How does a binder grip a surface where nonpolar side chains lie among lysines, glutamates and exposed backbone? It has to cover the greasy parts while offering partners to the polar groups it takes away from water. Here the surface belongs to the sulfur relay protein TusB/DsrH from Pasteurellaceae, and the binder is a nanobody. However plausible they look, the structures and binding effects below are all computed, and none is measured.

The target sequence is: MLYTLSKAQYDKQELTTLLAQLQPTDALLLWQDGVLQAVKNPQLFTNRENVVALAQDLQARNLTTTVKTISLEQAVKLTEAFYPQMSL

The starting nanobody is: EVQLVESGGGLVQPGGSLRLSCAASGFSIEDRVVSWVRQAPGKGLEWIGRIVGGIIITYNPSLKSLVTISRDNSKNTLYLQMNSLRAEDTATYYCATALRVRENPLDLDYWGQGTTVTVSS

A model of the two together, with the target as the first chain:
Amino acid sequence: MLYTLSKAQYDKQELTTLLAQLQPTDALLLWQDGVLQAVKNPQLFTNRENVVALAQDLQARNLTTTVKTISLEQAVKLTEAFYPQMSL
Amino acid sequence: EVQLVESGGGLVQPGGSLRLSCAASGFSIEDRVVSWVRQAPGKGLEWIGRIVGGIIITYNPSLKSLVTISRDNSKNTLYLQMNSLRAEDTATYYCATALRVRENPLDLDYWGQGTTVTVSS
């Protein structure tokens, strides 16, 4: 399953629960304002191979992160490869 | 026609390293799920890891410290680097693909013929 985070604010406990349940066959994409989570809560995303952030949304907000970044073209490929998808 | 051809298997000593290749044709590895799977003699299939969309690489947690998946898009080829090999890593190694991620990581549509790795104690 592909999970997407698009909002600037999330309940930290809900994020922690999501990340604890994330399976190796799942993925998490941070985009739009959701890229802020990689900066606000970096400890939640550290050492997670199946978590990525959209580089253009980080750049648009002048943010840097240790989370793996991807291009828009790469994000489209992920949305095509994963089914179902869940916006949070 | 979708085809996958594994290569690079052979005899290796315990503690040794080996890199396997999976040459794909009929599709781009950037557009699909491409996985490594192994089967030890007399055992079931064991999922090793995969690349999704040419981007997200994930591993079986029990094998993560032993293997590295990489790719060369110009050759449309996926690689499996294996290090610190043990006798229990003796198996036939398969490359396989699916159009989409499935809940079962072994649910794959097209399989290569496999390449055999023997770790001699």
């Amino acid at each position: 399953m592909l999970y997407t985070l698009s909002k600037a604010q999330y309940d930290k406990q809900e994020l922690t629960t999501l990340l604890a349940q994330l399976q190796p066959t799942d993925a998490l994409l941070l985009w739009q304002d959701g890229v802020l989570q990689a900066v606000k809560n970096p400890q939640l995303f550290t050492n997670r191979e199946n978590v990525v952030a959209l580089a253009q949304d980080l750049q648009a907000r002048n943010l840097t992160t240790t989370v793996k970044t991807i291009s828009l073209e790469q994000a489209v490929k992920l949305t095509e490869a994963f089914y179902p998808q869940m916006s949070l | 026609e979708v085809q996958l051809v594994e290569s690079g298997g052979g005899l290796v000593q315990p503690g040794g390293s080996l890199r396997l290749s999976c040459a794909a044709s009929g599709f781009s590895i950037e557009d699909r799920v491409v996985s490594w799977v192994r089967q030890a003699p007399g055992k079931g299939l064991e999922w090793i890891g995969r690349i999704v969309g040419g981007i997200i690489i994930t591993y079986n947690p029990s094998l993560k410290s032993l293997v590295t998946i990489s790719r060369d898009n110009s050759k449309n080829t996926l690689y499996l680097q294996m290090n610190s090999l043990r006798a229990e890593d003796t198996a036939t190694y398969y490359c396989a693909t699916a159009l989409r991620v499935r809940e079962n990581p072994l649910d794959l549509d097209y399989w290569g013929q496999g390449t055999t790795v023997t770790v001699s104690s």

Numbering runs sequentially along each chain and follows no antibody scheme. Each mutant is compared with the parent, the best design so far, which at first is the starting nanobody.

Swapping Val52 to Gln in the binder's CDR2 is computed to be unfavorable. Valine rests against the target's Phe82, whereas glutamine cannot be placed with confidence. A flexible polar amide is probably a poor substitute for a compact hydrocarbon beside an aromatic ring. The parent keeps its valine.

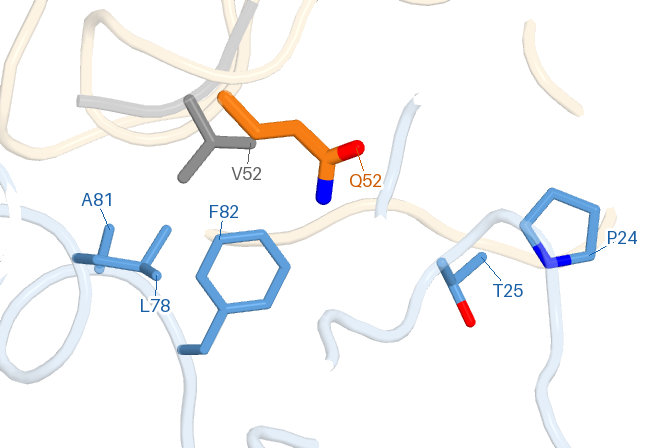
Binder Val52 to Gln, with the old side chain in gray, the new one in orange, and target residues including Leu78, Ala81 and Phe82 in blue. Throughout, dashed lines are the polar contacts of just the one model drawn; the description keeps to bonds found in a majority of the models.

Ile55 to Asp, also in CDR2, is computed to be neutral and is not kept. Isoleucine lies against the target's Lys68, Ile70 and Gln74. Aspartate preserves the backbone hydrogen bond to Lys68 and trades the packing for a salt bridge with that lysine. Elsewhere, binder Trp47 and Arg50 lose their hold on target Pro24 and Thr25, while binder Val101 reaches Thr25. The gains and losses may simply cancel.

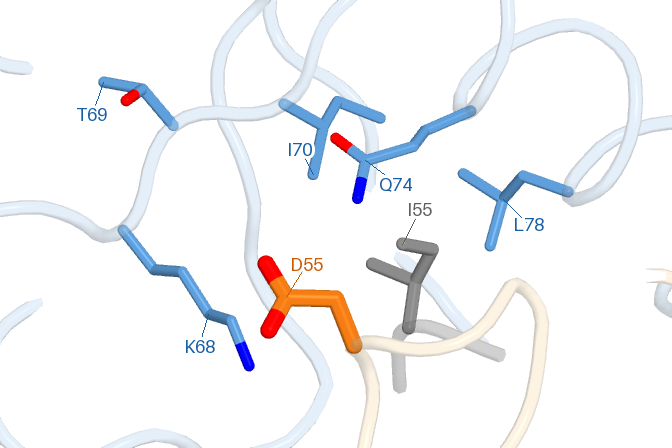
Binder Ile55 to Asp, shown with target Lys68, Ile70 and Gln74.

For Arg50 to Asn in CDR2, the prediction is essentially unchanged, so arginine stays. It touches target Thr25 and hydrogen-bonds to its backbone. The shorter asparagine makes no lasting contact, and binder Thr58 also leaves target Asn50. The arginine's contacts therefore appear to add little in this parent.

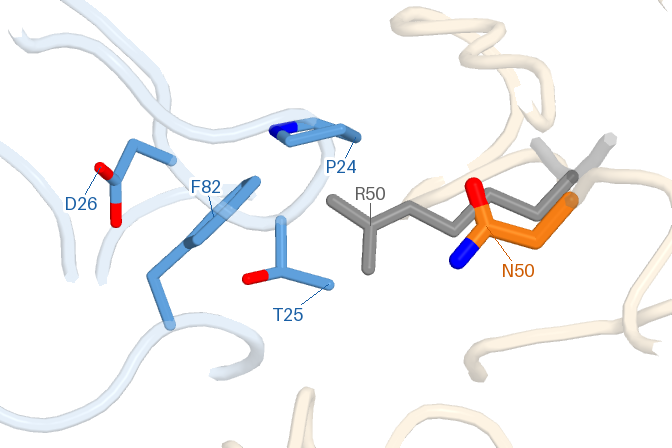
Binder Arg50 to Asn, with target Pro24, Thr25, Asp26 and Phe82.

The CDR2 mutant Ile57 to Asn comes out level with the parent and is set aside. Isoleucine only grazes target Glu49, and the position of the asparagine is uncertain. There seems to be little side-chain contact to lose here.

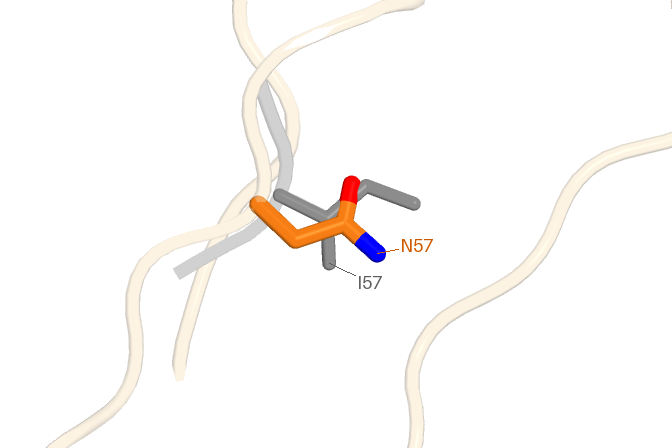
Binder Ile57 to Asn, with no target residue near enough to draw.

Changing Tyr59 to Asn in CDR2 is computed to make no real difference. Tyrosine leans on target Glu49, while asparagine merely brushes it and Pro24. Binder Lys64 loses its salt bridge to Glu49, and binder Trp47 and Thr58 lose some packing. The contacts do not explain why these losses are tolerated. Tyrosine remains.

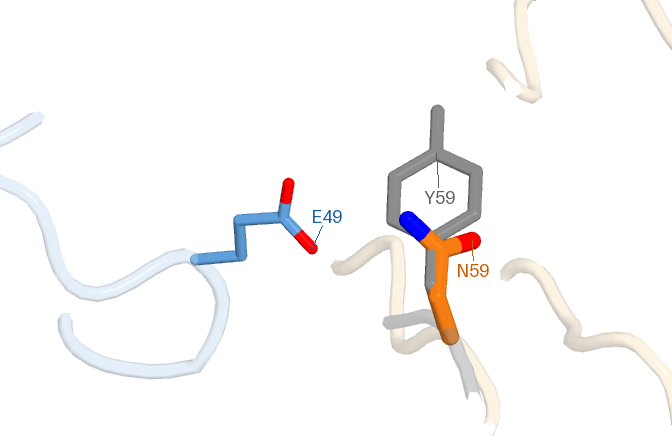
Binder Tyr59 to Asn beside target Glu49.

In CDR3, Arg100 to His is computed to be neutral, and the parent stands. Both residues hydrogen-bond to the backbone of target Glu80, but only arginine also sits against Ala81. That extra packing is apparently dispensable.

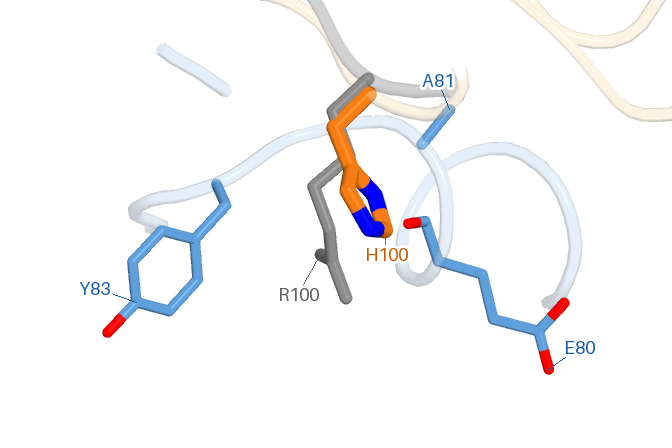
Binder Arg100 to His, with target Glu80, Ala81 and Tyr83.

Glu103 to His, further along CDR3, leaves the prediction where it is and is not adopted. Glutamate hardly reaches target Thr25, and histidine has no consistent partner. Indifference to losing a charge fits a position at the edge of the interface.

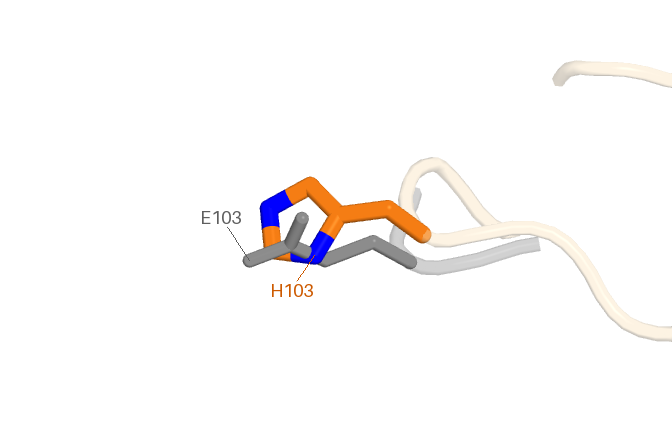
Binder Glu103 to His, with no target residue within drawing range.

With Leu99 to Tyr in CDR3, the computed effect is negligible. Leucine makes only glancing contact with target Ala81, and the larger aromatic ring does no more. The added bulk seems to find nothing to cover, and leucine stays.

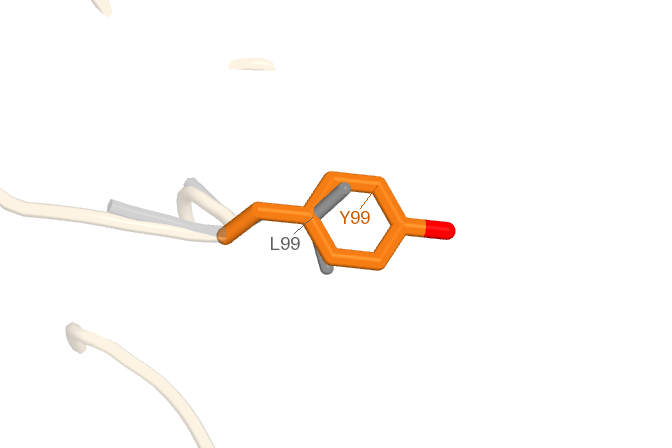
Binder Leu99 to Tyr, with no target residue close enough to appear.

Leu99 to Val is likewise computed to be neutral. The shorter side chain gives up the faint contact with target Ala81. Since larger and smaller residues fare alike, this position probably contributes little. The parent is still the starting nanobody.

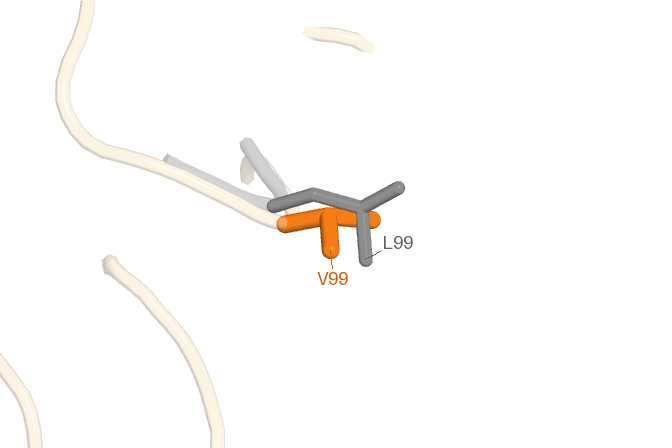
Binder Leu99 to Val, with the target too distant to be drawn.

Swapping Thr58 to Asn in CDR2 is computed to be favorable, and this mutant becomes the parent. Threonine hydrogen-bonds to the backbone of target Pro24 and touches target Asn50. Asparagine bonds to the backbone of both Pro24 and Asp26 and lies against Thr25 between them. Its amide can donate and accept hydrogen bonds, which plausibly suits this loop's exposed peptide groups.

The surroundings adjust too. Binder Trp47 moves from target Pro24 to Thr25, binder Val52 gains target Ala81, and binder Ile56 gains target Ala27. Binder Arg50 loses its packing against Thr25, and binder Lys64 its salt bridge with target Glu49.

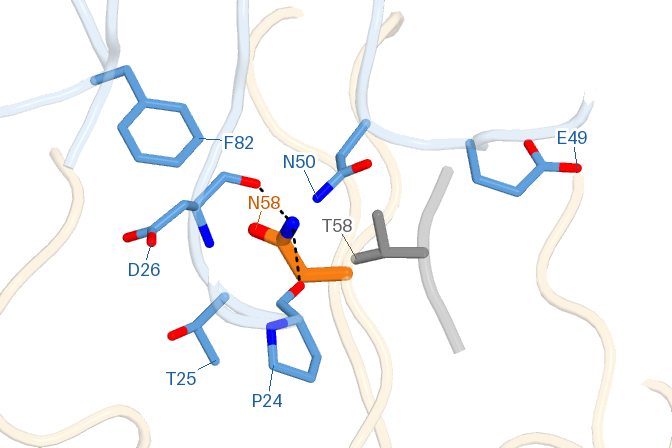
Binder Thr58 to Asn, with target residues including Pro24, Thr25, Asp26 and Asn50.

Ile56 to Asn in CDR2 is computed to be strongly unfavorable, and is dropped. Isoleucine nestles among the target's Ala27, Asn50, Val52 and Leu78, a largely nonpolar patch. Asparagine has no well-defined placement there. The two are of similar size, so the likely cost is putting a polar amide where hydrocarbon belongs.

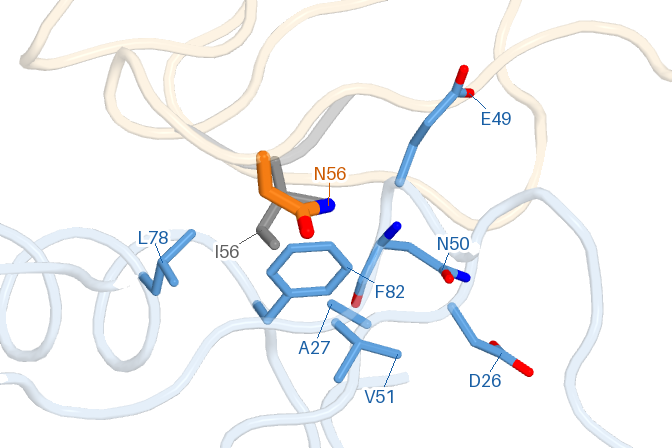
Binder Ile56 to Asn, with target residues including Ala27, Asn50 and Leu78.

Arg100 to His, now made on the parent carrying Asn58, again has no appreciable computed effect. Here arginine rests on target Ala81 and histidine only skims it. This supports the inference that the packing matters little, and arginine is retained.

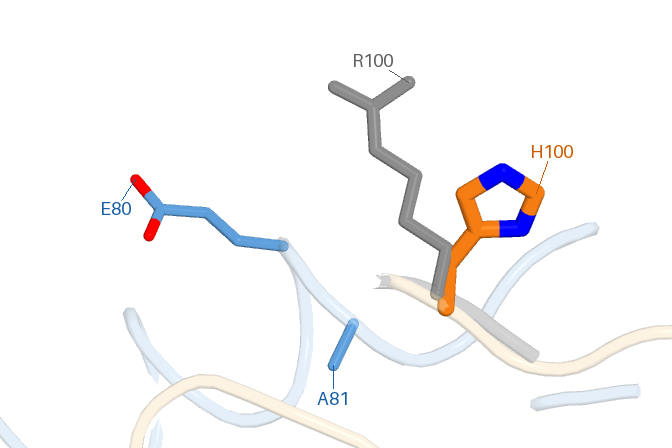
Binder Arg100 to His next to target Glu80 and Ala81.

The binder swap Val52 to Ile is computed to be unfavorable. Valine contacts target Ala81 and Phe82, but isoleucine keeps only Phe82, although binder Arg50 regains its packing on target Thr25. Isoleucine and glutamine are both larger than valine and both fare worse, which suggests that fit matters here and greasiness alone is not enough. The parent is unchanged.

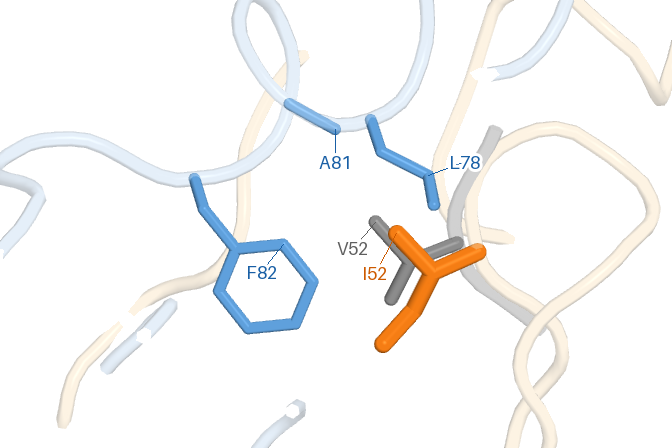
Binder Val52 to Ile, with target Leu78, Ala81 and Phe82.

For Ile56 to Val, the computed effect is favorable, and the swap is carried forward alongside Asn58. Valine still meets the target's Asn50, Val52 and Leu78, though not Ala27. Binder Ile57 now lies against target Glu49 and forms a backbone-to-backbone hydrogen bond with it, and binder Tyr59 hydrogen-bonds to the same glutamate. Binder Ile55 loses target Gln74. A slightly smaller nonpolar residue may let this stretch of CDR2 settle closer to the target.

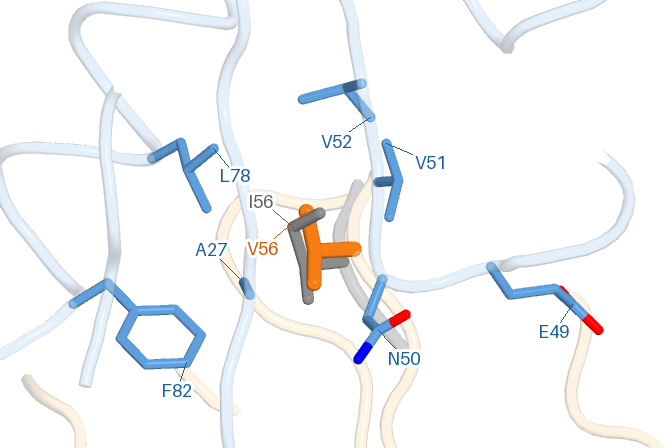
Binder Ile56 to Val, with target residues including Ala27, Glu49, Asn50, Val52 and Leu78.

Changing Val56 to Arg is computed to be unfavorable by a wide margin, so valine stays. Its packing against target Asn50, Val52 and Leu78 gives way to an arginine that cannot be reliably positioned. Taken with the asparagine and isoleucine results, this implies a patch that prefers a small nonpolar group and has little tolerance for length or charge.

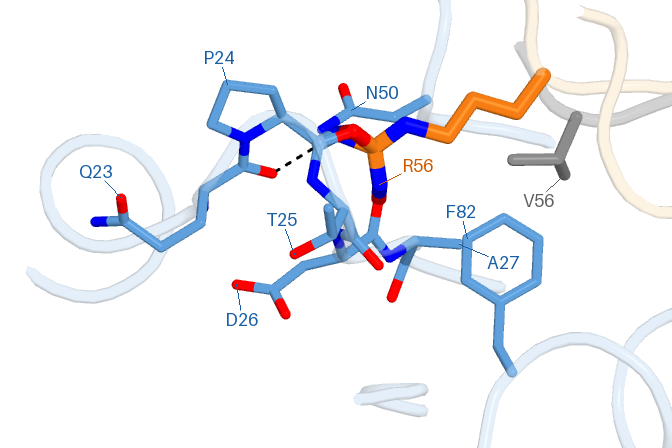
Binder Val56 to Arg, with target residues including Asp26, Ala27, Asn50 and Phe82.

The mutant Tyr59 to Phe is computed to be unfavorable and is not kept. Without the hydroxyl, the hydrogen bond to target Glu49 disappears and the ring only grazes target Pro24. Binder Val56 also slips off target Val52. The lost bond is the likely cause. Asparagine may have been tolerated earlier because tyrosine in that parent was not making this bond.

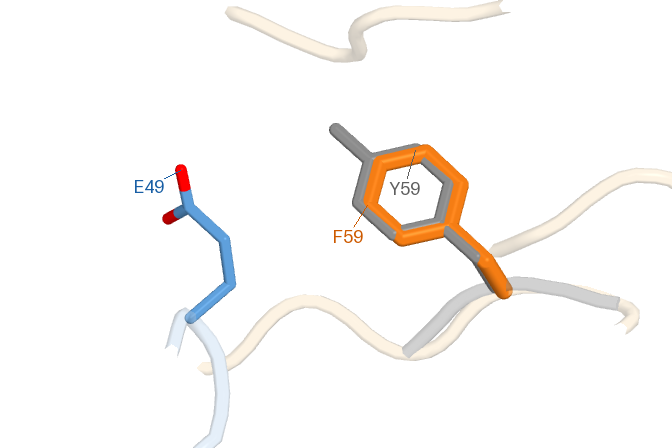
Binder Tyr59 to Phe beside target Glu49.

In CDR2, Gly53 to Val is computed to be favorable and gives a new parent. Glycine has no persistent contact, whereas valine presses against Lys77 and Leu78 on a target helix. It probably helps by covering the leucine and the hydrocarbon stem of the lysine. Binder Val52 gives up contact with target Leu78 and Ala81, and binder Ile55 shifts its packing from target Lys68 to Gln74.

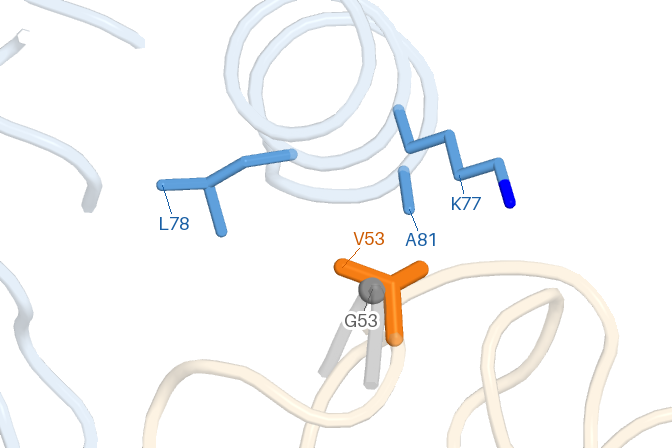
Binder Gly53 to Val, with target Lys77, Leu78 and Ala81.

The best design overall combines Gly53 to Val, Ile56 to Val and Thr58 to Asn. It is computed to be far more favorable than the start, and its interface is predicted with confidence.

Its sequence is: EVQLVESGGGLVQPGGSLRLSCAASGFSIEDRVVSWVRQAPGKGLEWIGRIVVGIVINYNPSLKSLVTISRDNSKNTLYLQMNSLRAEDTATYYCATALRVRENPLDLDYWGQGTTVTVSS

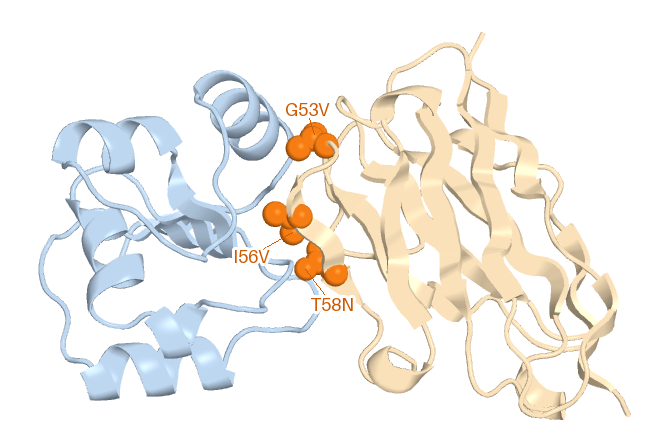
The whole final complex, with the target in pale blue, the binder in pale orange, and the side chains that differ from the start as orange spheres.

The predictions favor a binder that holds this target mainly through CDR2. They prefer compact nonpolar side chains at binder positions 52, 53 and 56: valines that cover, respectively, the target's Phe82, its Lys77 and Leu78, and its patch of Ala27, Asn50 and Leu78. Beside these they favor well-placed hydrogen bonds, from binder Asn58 to the backbone of target Pro24 and Asp26, and from binder Tyr59 to target Glu49.

In the final model, the backbones of binder Ile55, Ile57 and Val101 also bond to target Lys68, Glu49 and Ala81, and binder Asp31 forms a salt bridge with target Lys77, although no swap isolates their worth. The swaps tried at binder positions 50, 55, 57, 99, 100 and 103 make little computed difference. The predictions argue against enlarging binder residue 52, stripping the hydroxyl from Tyr59 once it bonds to the target, and above all placing a polar or charged side chain at position 56.